The site on this CCL2-like lectin domain-containing protein from Laccaria poses a mixed chemical problem: a greasy N-terminal helix lies beside strands and loops bearing polar and charged groups. A binder has to cover the hydrophobic surface without leaving those groups buried and unpaired.

Target sequence: MHLKTLRSALFLWFLPTITVAYVRPGTYFIVNRVTPRRGTPLAVTLSGDNMPAVISGKTMSLTQQWIITDLNGNGQTIVSASDTSLEAARVGNTLTTIPQATGSQVWYISQTPDGYYSIQNPGGGAIWGTTSMDSGTSVVIGTEFGQKGEWIIEAAA

Starting minibinder: SERIVRNIVVRVSQSVFDEFLRLFAKEIGKSEKDAPKDFADFIKDVYFDWLVKTYKIDPKGKFVDLEIVPNKDGTVTLWITLMERQ

Backbone model:
Amino acid sequence: MHLKTLRSALFLWFLPTITVAYVRPGTYFIVNRVTPRRGTPLAVTLSGDNMPAVISGKTMSLTQQWIITDLNGNGQTIVSASDTSLEAARVGNTLTTIPQATGSQVWYISQTPDGYYSIQNPGGGAIWGTTSMDSGTSVVIGTEFGQKGEWIIEAAA
Amino acid sequence: SERIVRNIVVRVSQSVFDEFLRLFAKEIGKSEKDAPKDFADFIKDVYFDWLVKTYKIDPKGKFVDLEIVPNKDGTVTLWITLMERQ
């Protein structure tokens, strides 16, 4: 069998099962699609135990790195790399870092056709977003963010 | 840093995966024990071209990262991630 034939046969035998609500488990920066015109990219940042997660100028800090792990189906958990006892969870309409408990917060991470991500609360269609691009602005769970509700997921080294 | 551009999952039976590895190994003149790294590189190349064409992606600065996971249910999962260096 010729290598050219093997290339074609790969698609017949190995058809992609594409899942758009899924990221390979790992450690990542979560960076807002919108960068302030004269600023740096803004990454989701740990503020502290039971504090809102915020957008802040991207650095190499562990407070801006998040461990994404499979939980069930296409649902995933998101935990701080700087304090692995803290998960990113919805508290009211605010993304808040709280101690993990039985029944960790599940997120559905899906990809747009142009390669950005939406991070969705199950059961309601509400997504992670921001209302402004000011450093220190809380990440909120809601709708109607436009591009501020879309994210770049970057592998941490 | 590296951003995820696209990710796809391919799931096949272990027997289909093994047969394709056998055919590939025969084609490149290696044993099935010696061919797996070459096979992984072949898979990366094929899916790189497919992703670029399918999603009309600029190939510059991009590469495929591949993870192959044998499952206990008799299937194999291929994690295929198109990455971009920033």

No experiment stands behind the structures or binding outcomes here; all are predictions. Each swap is made in the binder and judged against the current lead, initially the starting design.

## Trial 1: Asn7

The starting design has no reliably modelled placement on the target, so its contacts are unknown. Given serine in place of Asn7, on its first strand, it is predicted to bind no differently. The placement stays uncertain, and Asn7 remains.

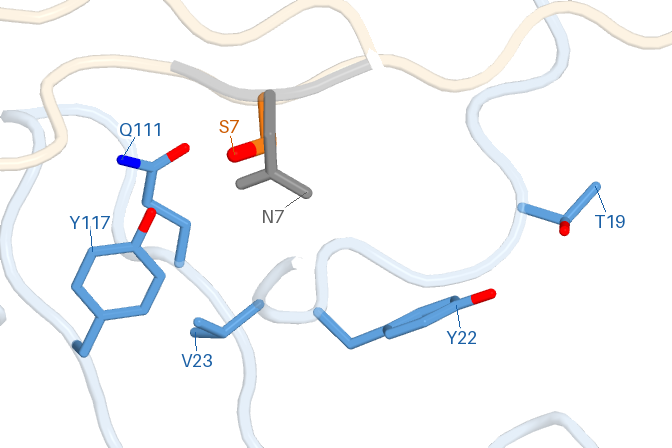
Serine in place of Asn7 near target Tyr22 and Tyr117, with the old side chain gray, the new orange and target residues blue. Dashes in these pictures mark polar contacts in a single prediction; the discussion ignores those that don't recur across predictions.

## Trial 2: Phe20

With tryptophan in place of Phe20, in the first helix, affinity is expected to decrease. Neither version docks convincingly, so contacts offer no explanation. Phe20 stays.

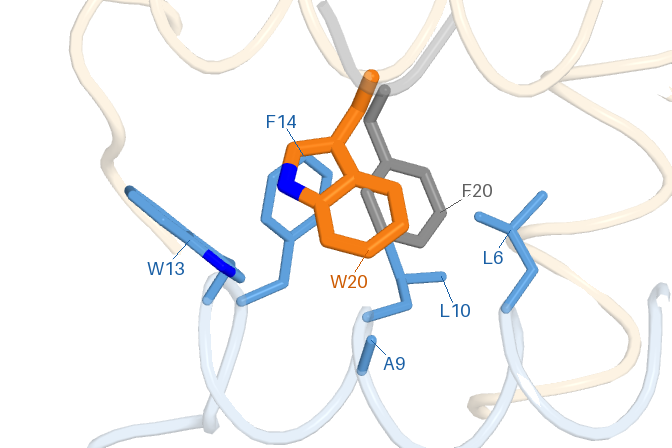
Tryptophan in place of Phe20, with target Leu6, Leu10, Trp13 and Phe14.

## Trial 3: Glu27

Aspartate in place of Glu27 shortens an acid in the same helix. The predicted consequence is a loss, again with no trustworthy contacts to interpret. Glu27 stays.

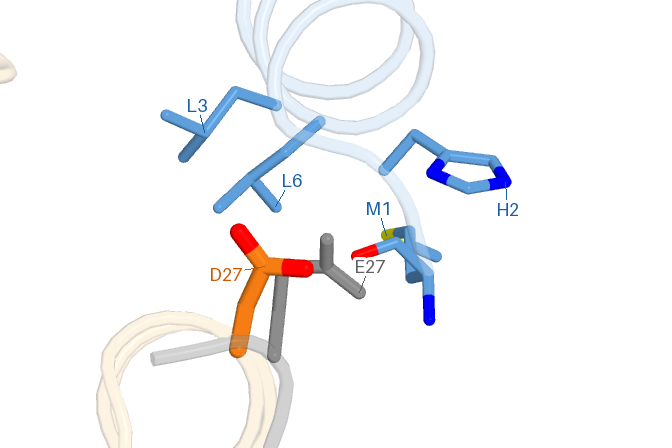
Aspartate in place of Glu27, with target Met1, His2 and Leu3.

## Trial 4: Ser1

Alanine in place of Ser1 removes a hydroxyl at the N-terminus. I read the prediction as a non-event for binding. Docking remains unresolved, and the swap is dropped.

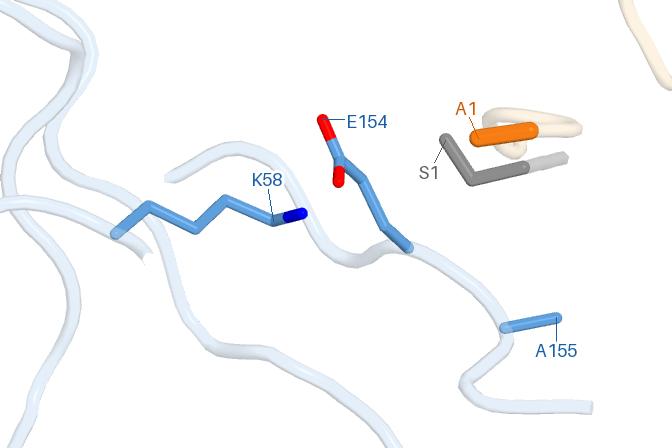
Alanine in place of Ser1, with target Lys58 and Glu154.

## Trial 5: Trp50

Phenylalanine in place of Trp50 puts a smaller ring in the second helix. Modelled binding is about the same as the current lead's. The complex is still ill-defined, and Trp50 stays.

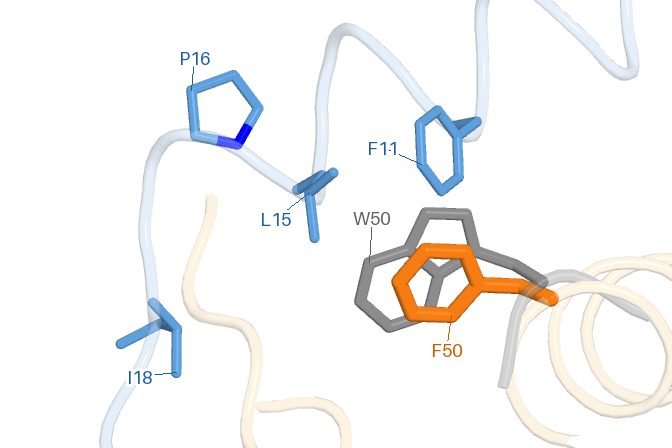
Phenylalanine in place of Trp50, with target Phe11 and Leu15.

## Trial 6: Glu2

Given phenylalanine in place of Glu2, on the first strand, the binder is predicted to bind better. A credible complex appears, with Phe2 making a backbone-to-backbone hydrogen bond to target Ala155. That bond needs no ring, so the benefit may come from phenylalanine's greater preference for strands. This becomes the current lead.

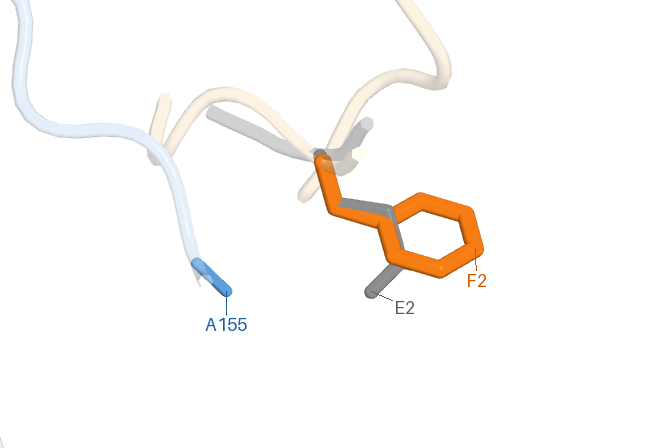
Phenylalanine in place of Glu2, with target Ala155.

## Trial 7: Phe24 and Val46

This trial combines leucine in place of Phe24, which grazes target Leu3 and Leu6, with alanine in place of Val46, which rests against target Arg7, Leu10 and Phe11. Affinity is expected to increase, and both are kept.

Leu24 settles against Leu6, while Ala46 retains only Arg7. Binder Leu23 gains target Met1 and Leu6, and binder Tyr47 hydrogen-bonds to Leu10's backbone, though contacts with target Ala9 and Trp13 are lost. Smaller side chains may let the helices nest better, but neither swap can be credited alone.

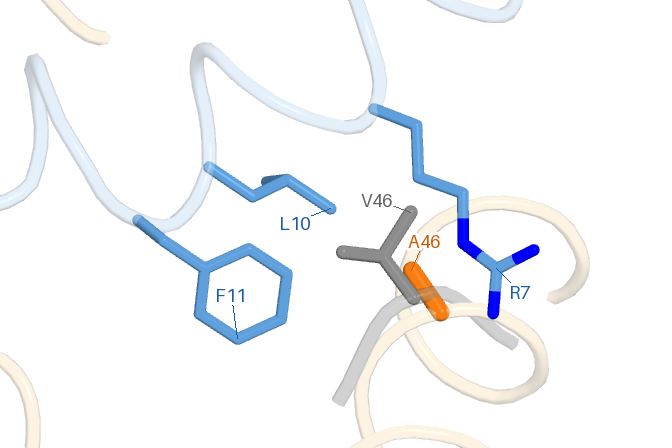
Alanine in place of Val46, with target Arg7, Leu10 and Phe11.

## Trial 8: Gln86

Next is histidine in place of Gln86, the C-terminal residue, which lies against target Glu154. The predicted consequence is weaker binding. Histidine keeps that contact and adds a hydrogen bond to Glu154, so the contacts don't explain the loss. Gln86 stays.

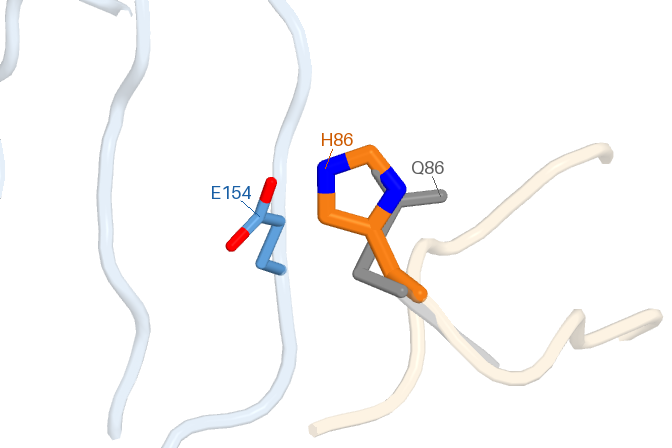
Histidine in place of Gln86, with target Glu154.

## Trial 9: Glu67

Leucine in place of Glu67 changes a second-strand residue that lies against target Arg24 and forms a salt bridge with it. I read the prediction as a large loss. The binder no longer docks reliably, plausibly because a hydrocarbon offers the arginine's charge no partner. Glu67 stays.

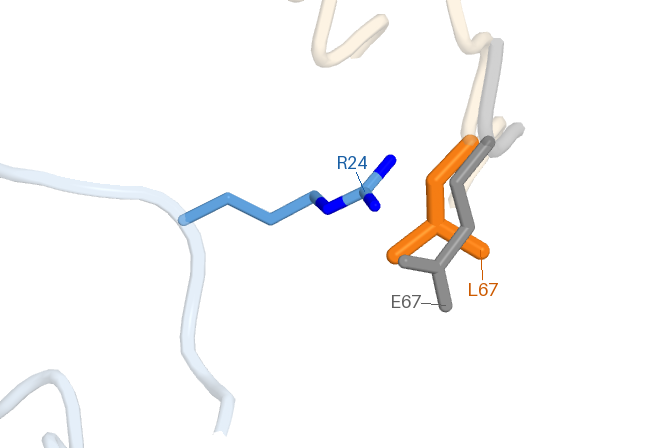
Leucine in place of Glu67, with target Arg24.

## Trial 10: Ile8

Valine in place of Ile8 trims a first-strand residue with no consistent target contact. Modelled binding is tighter, and the swap is kept. Val8 meets target Pro16, although binder Phe42 and Tyr47 lose their interactions with target Leu10. The shorter side chain may let the strand sit closer.

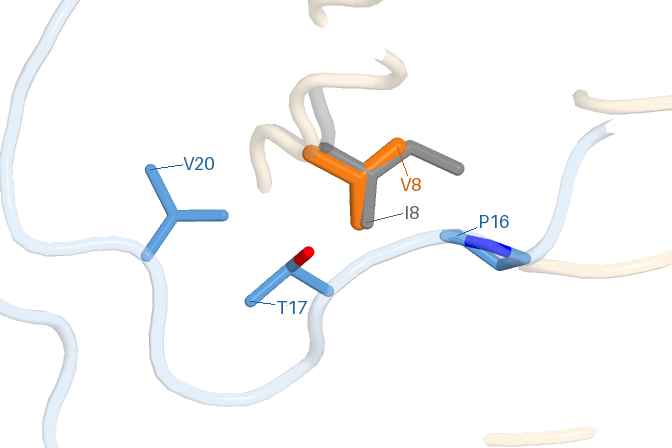
Valine in place of Ile8, with target Pro16 and Thr17.

## Trial 11: Thr81

Thr81, on the third strand, has no lasting hold on the target. Given aspartate in place of Thr81, the binder is predicted to bind better, so this becomes the current lead.

Asp81 forms a salt bridge with target Arg24, and that added charge pairing is the likely reason. Elsewhere, binder Arg3 hydrogen-bonds to target Gly115's backbone and binder Phe20 regains target Ala9, while binder Ile4 loses side-chain contact with target Ile153.

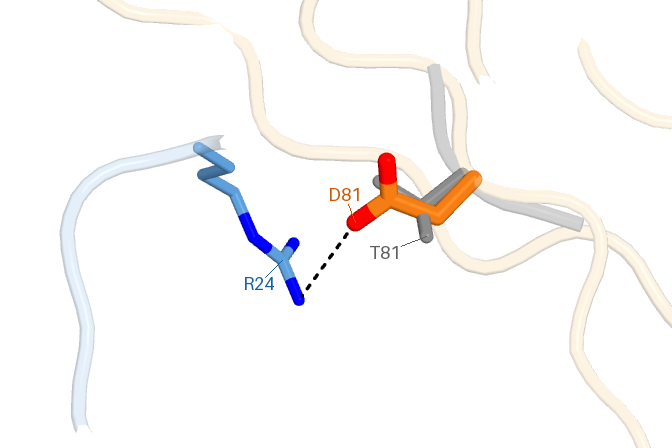
Aspartate in place of Thr81, with target Arg24.

## Trial 12: Glu67

Aspartate in place of Glu67 shortens an acid that is salt-bridged to target Arg24. Affinity is expected to stay put. Asp67 still touches the arginine but loses the bridge. Unlike leucine it keeps negative charge nearby, and Asp81 is now present, either of which may cushion the change. Glu67 stays.

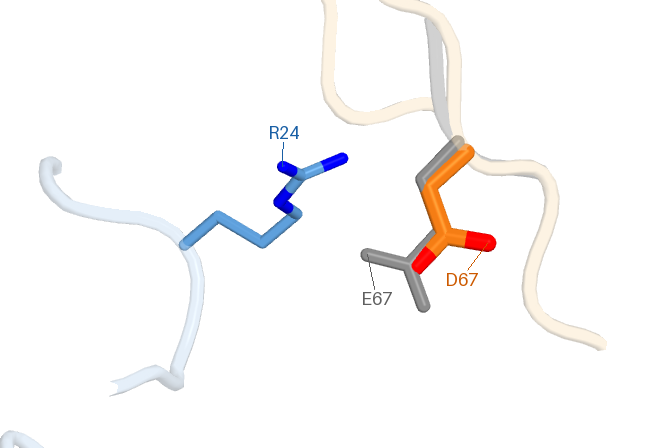
Aspartate in place of Glu67, with target Arg24.

## Trial 13: Glu19 and Ala46

Here valine in place of Glu19, which leans on target Trp13, accompanies serine in place of Ala46, which now touches target Arg7 and Phe11. The predicted consequence is a gain, and both carry forward.

Val19 has no persistent contact, while Ser46 keeps both neighbours and hydrogen-bonds to Arg7. Other binder contacts with target His2, Leu10 and Trp13 fade. The new hydrogen bond could help, as could removing a charge beside the hydrophobic helix; this trial cannot separate them.

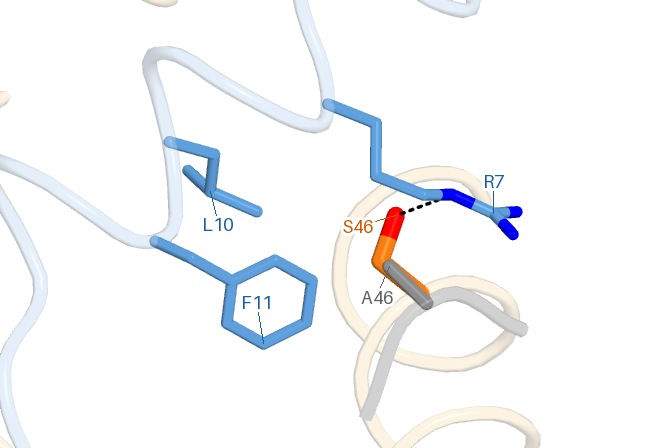
Serine in place of Ala46, with target Arg7, Leu10 and Phe11.

## Trial 14: Leu78

Glutamine in place of Leu78 changes a third-strand residue that sits against target Phe14. I read the prediction as a severe loss. No dependable complex remains, probably because an amide is costly to bury against an aromatic ring; the binder's own core might suffer too. Leu78 stays.

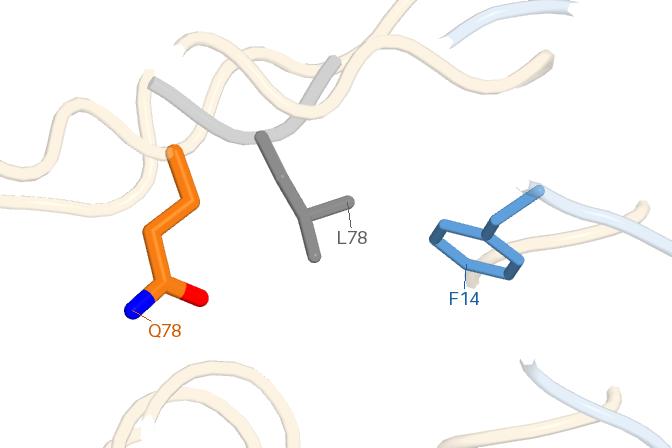
Glutamine in place of Leu78, with target Phe14.

## Trial 15: Ser1 and Glu27

This trial pairs aspartate in place of Ser1, which hydrogen-bonds to target Glu154, with glutamine in place of Glu27, which touches target Met1 and Leu3 and hydrogen-bonds to Met1's backbone. Modelled binding is looser, so both are dropped.

Gln27 preserves those interactions and adds target His2. Asp1 reaches target Phe29 and forms a salt bridge with target Lys58, but sits near Glu154's like charge. Binder Ile43 gains target Leu10, while binder Arg11 loses its backbone hydrogen bond to target Thr17. Repulsion is a plausible cause, though neither swap is tested alone.

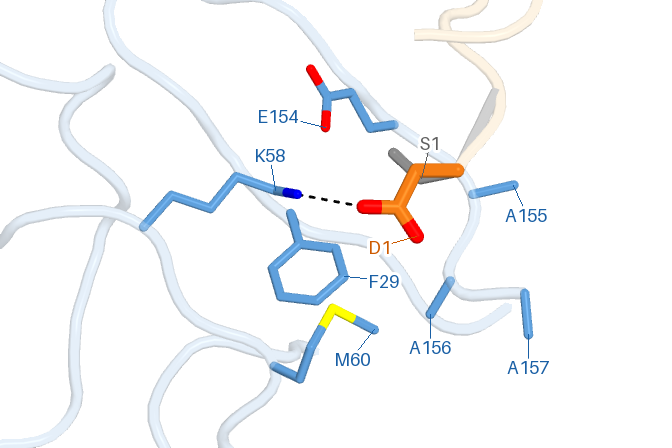
Aspartate in place of Ser1, with target Phe29, Lys58 and Glu154.

## Trial 16: Phe2 and Ile4

Tyrosine in place of Phe2 comes with valine in place of Ile4. The original residues pair through their backbones with target Ala155 and Ile153, respectively, and Ile4 also nestles against target Tyr28 and Tyr117. Given both swaps, the binder is predicted to bind worse, so neither is kept.

The pairing survives and binder Arg3 gains target Tyr116, but Val4 reaches neither Tyr28 nor Tyr117, and binder Arg11's bond to target Thr17 disappears. Lost hydrophobic contact may be responsible, although Tyr2 could contribute.

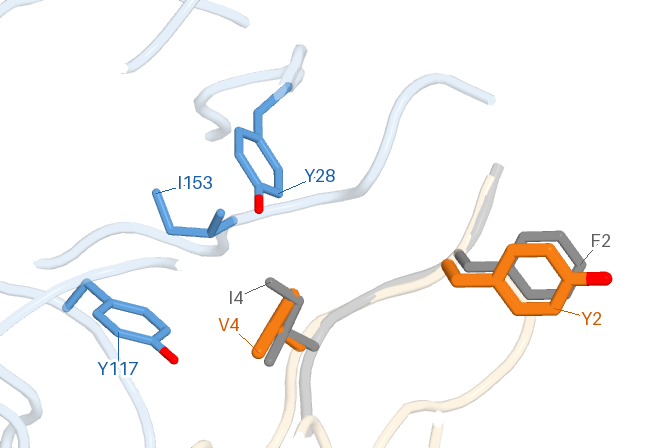
Valine in place of Ile4 and tyrosine in place of Phe2, with target Tyr28, Tyr117 and Ile153.

## Trial 17: Asn7

Asn7 now hydrogen-bonds to target Tyr117 and the backbone of target Tyr22. With glutamine in place of Asn7, affinity is expected to fall sharply, so Asn7 stays.

Gln7 loses both bonds and only brushes its surroundings. Contacts shift elsewhere too, with gains at target His2 and Trp13 and losses at Ala9, Leu10 and Tyr117. The extra methylene probably pushes the amide out of position. The shorter serine looked neutral, but in a binder that had no settled placement.

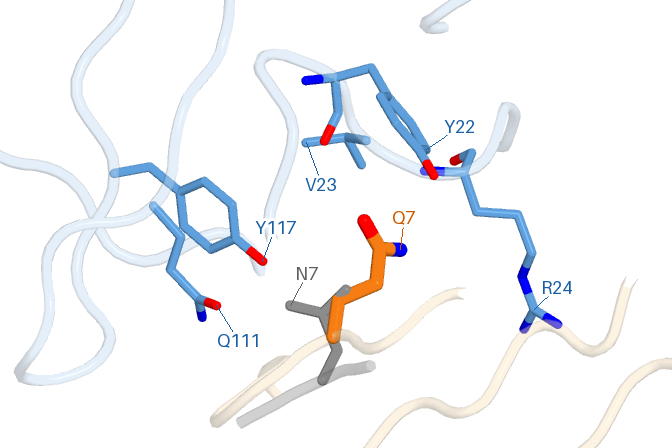
Glutamine in place of Asn7, with target Tyr22, Val23, Arg24, Gln111 and Tyr117.

## What the target wants

The best design overall comes from trial 13 and carries Phe2, Val8, Val19, Leu24, Ser46 and Asp81. It has a confidently modelled interface and is predicted to bind far better than the start.

Final sequence: SFRIVRNVVVRVSQSVFDVFLRLLAKEIGKSEKDAPKDFADFIKDSYFDWLVKTYKIDPKGKFVDLEIVPNKDGTVTLWIDLMERQ

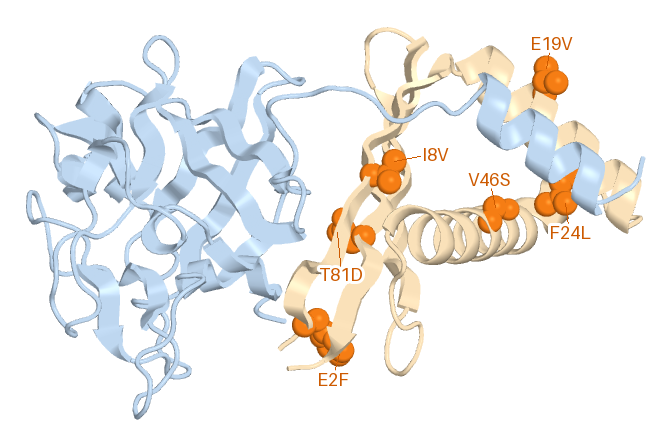
The final complex, target pale blue and binder pale orange, with side chains that differ from the start as orange spheres.

The predictions favor a first strand that pairs with target Thr17, Ile153 and Ala155. Along it, the binder does best with phenylalanine at 2, isoleucine at 4 against the target's tyrosines, asparagine's short amide at 7 and compact valine at 8.

Around the target's N-terminal helix and adjoining Phe14, they favor hydrophobic cover from binder Phe20, Leu23, Leu24, Phe42, Trp50 and Leu78. The target's arginines call for polar partners: binder Ser46 and Asp49 for Arg7, and binder Asp65, Glu67 and Asp81 for Arg24. Several of these positions are never varied, so their roles rest on modelled contacts alone.

The predictions argue most strongly against a hydrocarbon at binder position 67, a polar amide at 78 and a longer amide at 7. More tentatively, avoid shrinking Ile4 or placing an acid beside target Glu154.